# Side-chain edits to a minibinder against a bacterial CBS domain-containing protein

The starting design is a 64-residue, three-helix minibinder: SPDLEYAELSPERRAKYEEFLAQGGIFRLSPEQRAPYHELFVRALARDPDDPSLRELFARFQAM

Its target is a bacterial CBS domain-containing protein: MKVKEVMRPRADVINADHTVEEAAKMMAKGDYGSLPVEREDKMVGMITDRDIVVRVVARGLDPADTKVSECMTEGINYCYDDDDVAVVGQSMISFKIRRMPVINRSKRLIGMLSLGDIANRAQNKNLSHDILSHVSH

Every structure and binding outcome described here comes from computational prediction, not measurement.

The binder's second helix lays Y37, L40 and F41 on a nonpolar patch that includes target A24, I52, V53 and V57. Its first helix rests Y17 and F20 against the target loop at G60 and L61, while its third reaches target R50 and A58. Salt bridges flank these contacts, linking binder D3 to target R55, binder R47 to target D49 and binder D51 to target R50, among others. Each mutant is compared with the working design, the best so far.

## 1. L54G

L54G is predicted to be deleterious. Binder L54, in helix 3, lies against target R50, and the glycine mutant cannot be placed reliably on the target. Glycine removes the side chain and tends to loosen helices, either of which could explain the loss.

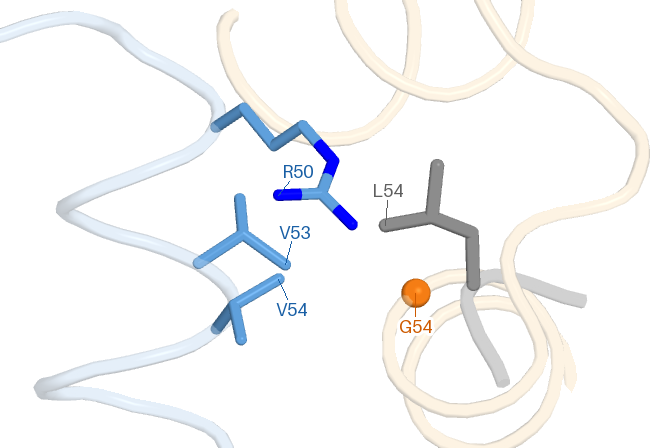
L54G near target R50, V53 and V54, with the old side chain in gray, the new one in orange and target residues in blue. Here and below, any dashes link polar atoms that lie close in one sampled model; the text counts only contacts that most of the models share.

## 2. R13E

R13E scores below the working design. From helix 1, the arginine forms salt bridges with target D65 and E70 and hydrogen-bonds to target T66 and the D65 backbone. Glutamate leaves the binding mode uncertain, plausibly because the two target acids repel it.

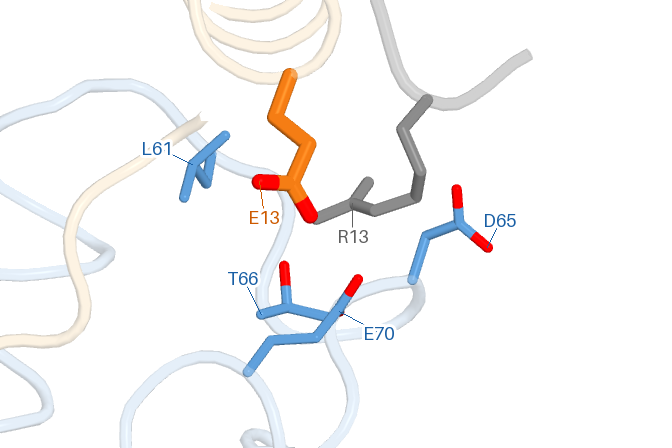
R13E laid onto the earlier design's pose, beside target L61, D65, T66 and E70.

## 3. D3T

With D3T, predicted binding is unchanged, and aspartate stays. In the binder's N-terminal loop, D3 pairs with target R55 and touches R59, whereas threonine makes no lasting contact. The salt bridge seems dispensable, although a new contact between binder P2 and target E74 may compensate.

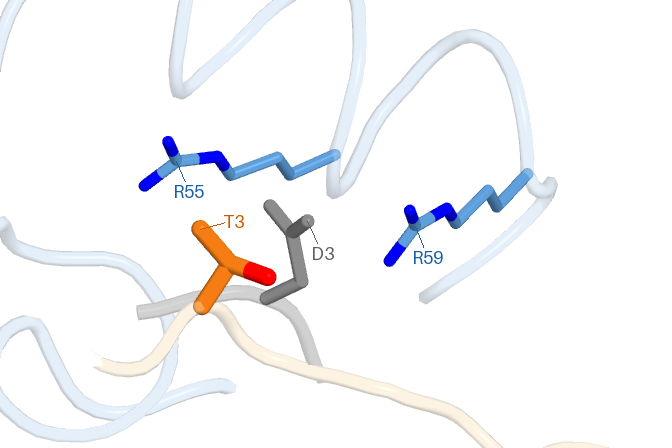
D3T beside target R55 and R59.

## 4. R43E

R43E is expected to reduce affinity. This helix 2 arginine hydrogen-bonds to the backbone of target M27, A28 and Y32 and pairs with target D31. The mutant has no well-defined placement, probably because glutamate cannot donate those bonds and would face a like charge.

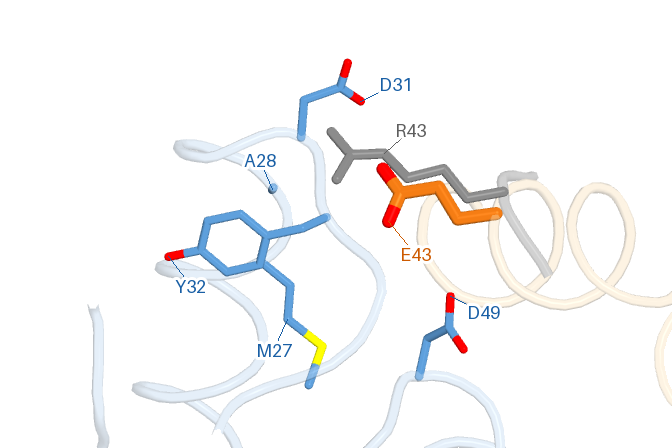
R43E among target M27, A28, D31, Y32 and D49.

## 5. R13L

Predicted affinity is much higher with R13L, which becomes the working design. Leucine trades the arginine's polar network for packing against target R55, L61 and E70, and the binder shifts. Binder E5 now reaches target R50 and V54, and binder L9 meets target R55, while binder D3 and L4 lose contacts. Since leucine outranks both charged residues here, a nonpolar side chain seems to allow a better overall fit.

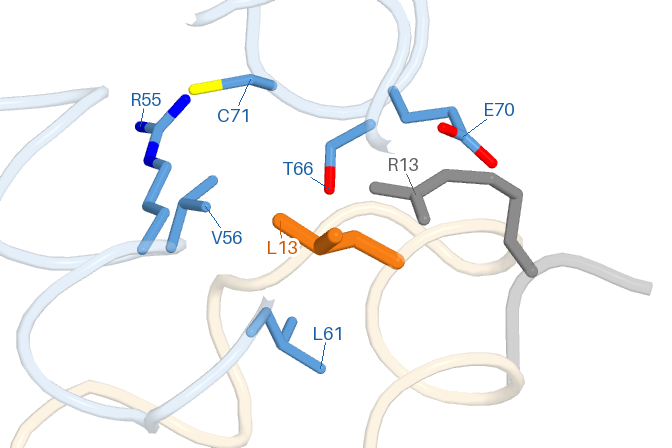
R13L with the old binder laid onto the new pose, near target R55, V56, L61 and E70.

## 6. S10N

S10N is predicted to be neutral and is not kept. The binder's loop serine hydrogen-bonds to the backbone of target E70, while asparagine simply rests against that residue. A salt bridge from binder D3 to target R59 also disappears at no evident cost.

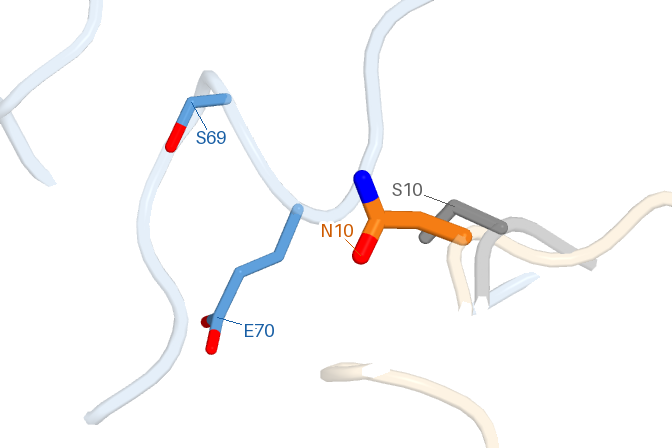
S10N next to target S69 and E70.

## 7. F41P

F41P scores far below the working design. The phenylalanine covers target V53 and A58, and with proline no dependable complex emerges. Proline removes the aromatic ring and lacks the backbone NH a helix relies on, so it may also distort helix 2.

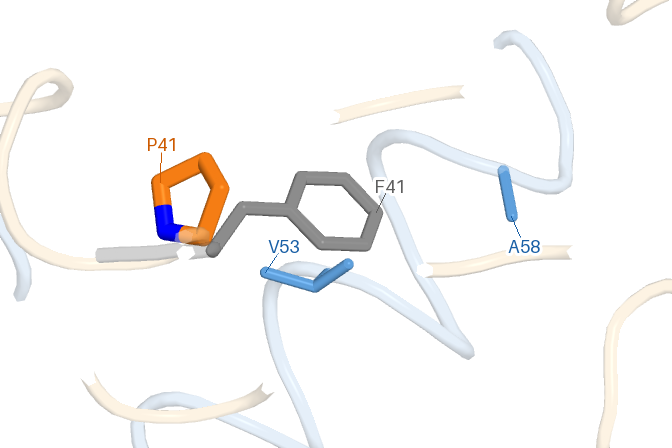
F41P facing target V53 and A58.

## 8. M64F

Predicted binding is sharply reduced by M64F. The binder's terminal methionine touches target A58, but the mutant's position on the target is unresolved. A rigid ring may not fit where a flexible chain does, though this contact hardly explains so large a loss.

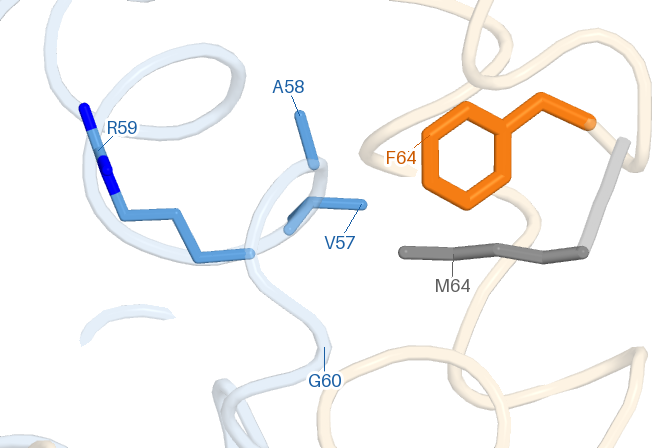
M64F laid onto the earlier design's pose, by target V57, A58, R59 and G60.

## 9. L29V

L29V is predicted to be strongly deleterious. From the loop before helix 2, binder L29 leans on target P63, and the valine mutant finds no convincing placement. Valine is shorter and branches closer to the backbone, so it may fall short of the target or reshape the loop.

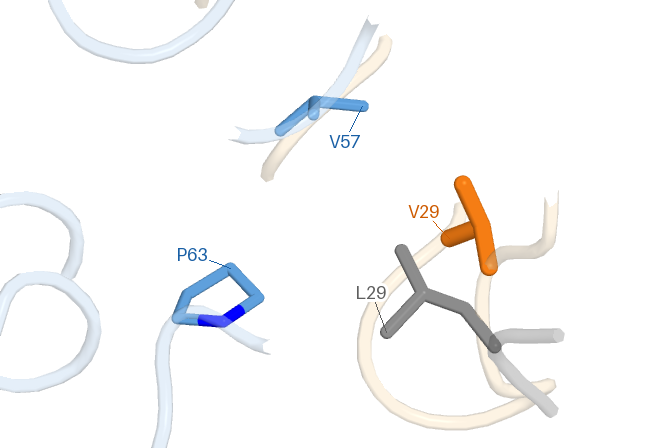
L29V near target V57 and P63.

## 10. L57A

L57A is expected to enhance affinity greatly and is carried forward. Leucine in helix 3 contacts target V54 and A58. Alanine keeps only the V54 contact, while binder R60 gains a hydrogen bond to the backbone of target A58. The smaller side chain probably lets the two helices settle together more comfortably.

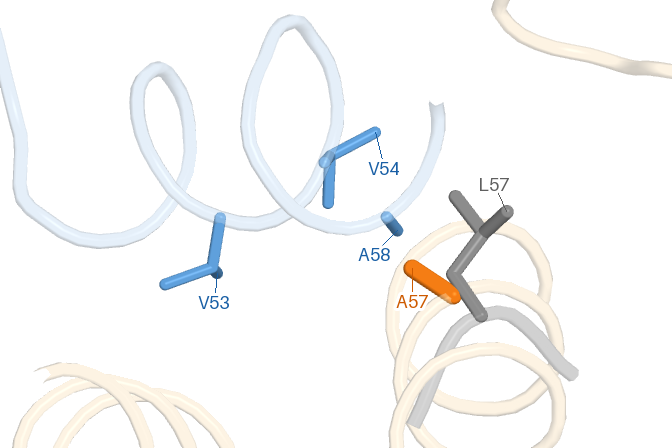
L57A opposite target V53, V54 and A58.

## 11. R43W

With R43W, predicted affinity is much lower. Tryptophan lies against target M27, D31 and Y32 but gives up the arginine's hydrogen bonds to the M27 and A28 backbone. The binder shifts, and its E5 and R60 lose contacts. Together with R43E, this suggests that the site favors arginine's reach and hydrogen-bond donors.

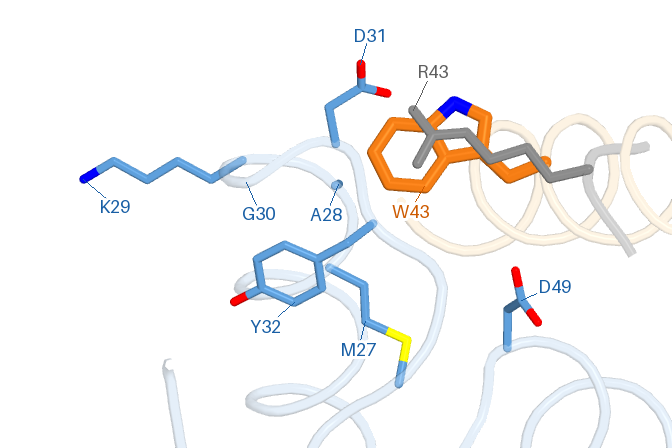
R43W beside target M27, A28, D31 and Y32.

## 12. L40M

L40M scores level with the working design, so leucine remains. Binder L40, in helix 2, touches target A24 and D49, and methionine extends this to M27, I52 and V53. Elsewhere, binder E8 replaces E5 against target R50 and V54, and binder R43 loses its bond to target M27. The gains and losses may cancel.

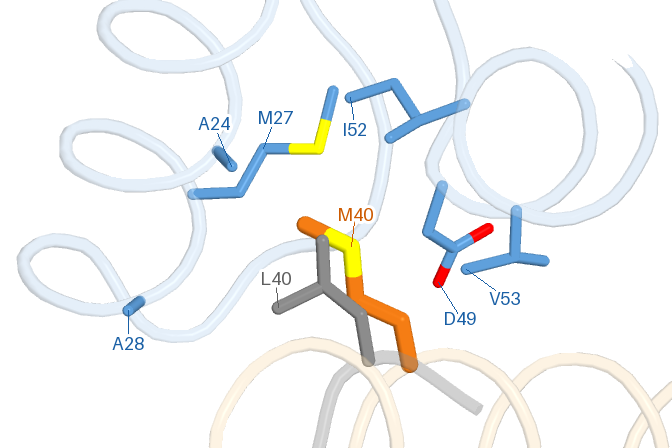
L40M among target A24, M27, D49, I52 and V53.

## 13. A44N

A44N reduces predicted binding. The helix 2 alanine only grazes target D49 and R50, whereas asparagine hydrogen-bonds to the first and presses against the second. However, binder E5 loses its hold on target R50 and V54, so the larger residue may disturb more than it adds.

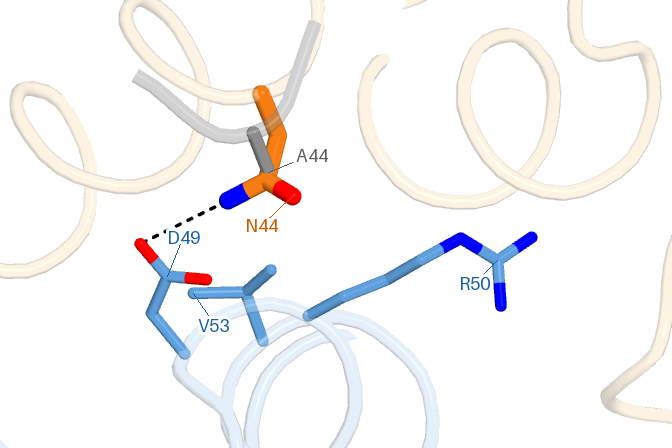
A44N near target D49, R50 and V53.

## 14. P36L

P36L is predicted to be beneficial and joins the working design. By this stage the helix 2 proline has no consistent target contact, while leucine reaches target A24 and K25. Binder D3 and L4 gain backbone hydrogen bonds to target R59, although binder R60 loses its bond to target A58. Leucine probably helps by covering the alanine and the lysine's hydrocarbon stem, and it may suit the helix better too.

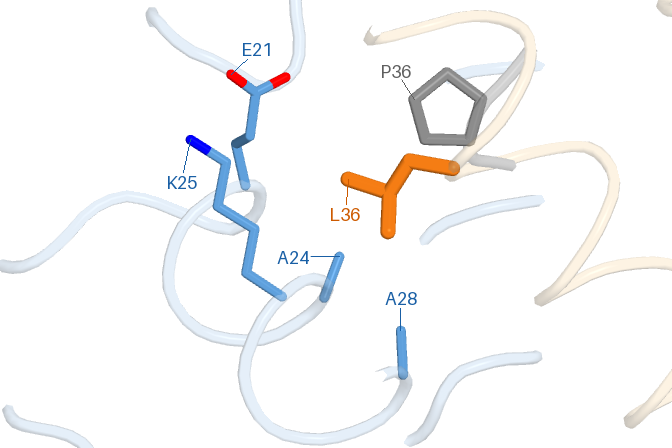
P36L against target E21, A24, K25 and A28.

## 15. Y37F

Y37F leaves predicted binding unchanged and is set aside. Phenylalanine loses the tyrosine's hydrogen bond to target E21 but preserves its packing against target E21, A24, I52, V57 and P63. Binder F27 also picks up target P63. At this helix 2 position, the hydroxyl appears optional.

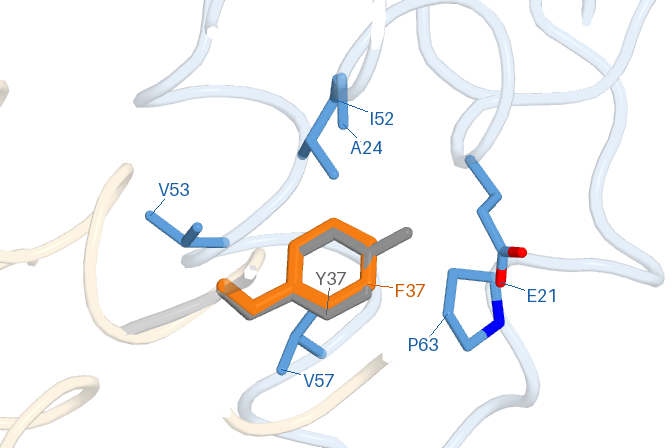
Y37F surrounded by target E21, A24, I52, V57 and P63.

## 16. L40I

L40I is predicted to be neutral, and leucine again stays. Isoleucine retains target A24 and D49 and adds V53, but binder L36 loses target A24 and binder Y37 loses target I52. As with methionine, the site seems to accept a similarly sized hydrophobic side chain.

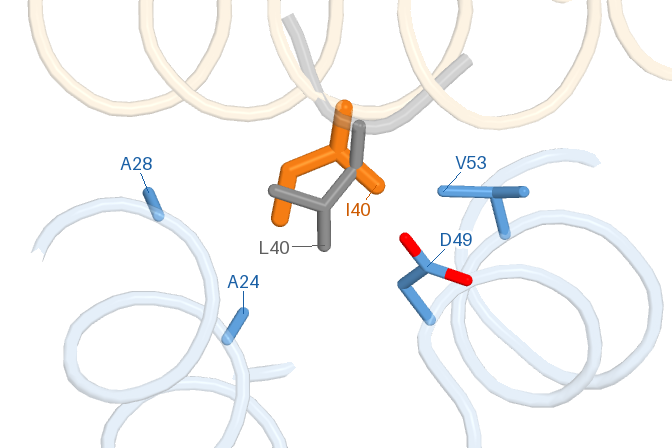
L40I beside target A24, A28, D49 and V53.

## 17. S10A

S10A scores about the same as the working design and is not adopted. Alanine only brushes target E70 and cannot make the serine's hydrogen bond to its backbone. Like S10N, it suggests that this bond contributes little.

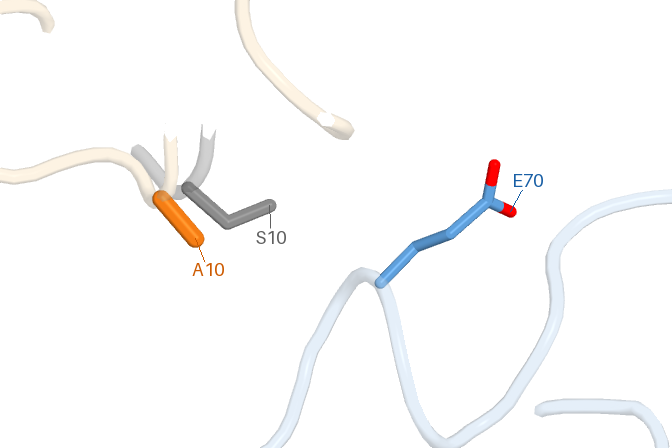
S10A next to target E70.

## The best design and what the target favors

The best design carries R13L+P36L+L57A and scores far above the start, with a confidently predicted interface: SPDLEYAELSPELRAKYEEFLAQGGIFRLSPEQRALYHELFVRALARDPDDPSLREAFARFQAM

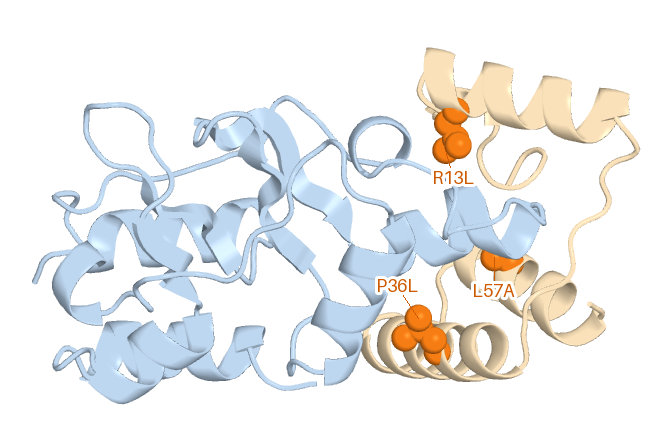
The final complex, with the target in pale blue, the binder in pale orange and the side chains changed by R13L+P36L+L57A as orange spheres.

The predictions favor a hydrophobic face on binder helix 2, covering target A24, I52, V53 and V57: leucine at 36, an aromatic ring at 37, leucine, methionine or isoleucine at 40, and phenylalanine at 41. Around it, they favor leucine at binder 13 against target R55, V56 and E70, leucine at 29 against target P63, and methionine at 64 against target A58. Arginine at binder 43 supplies hydrogen bonds to the target backbone, and alanine is preferred at binder 44 and 57, facing the target helix that bears R50 and V54.

The polar groups at binder 3, 10 and 37 appear individually replaceable. The predictions disfavor glutamate at binder 13 or 43, helix breakers at 41 or 54, valine at 29, asparagine at 44, and bulky rings at 43 or 64. Added contacts seem worthwhile only when they outweigh what they disturb elsewhere.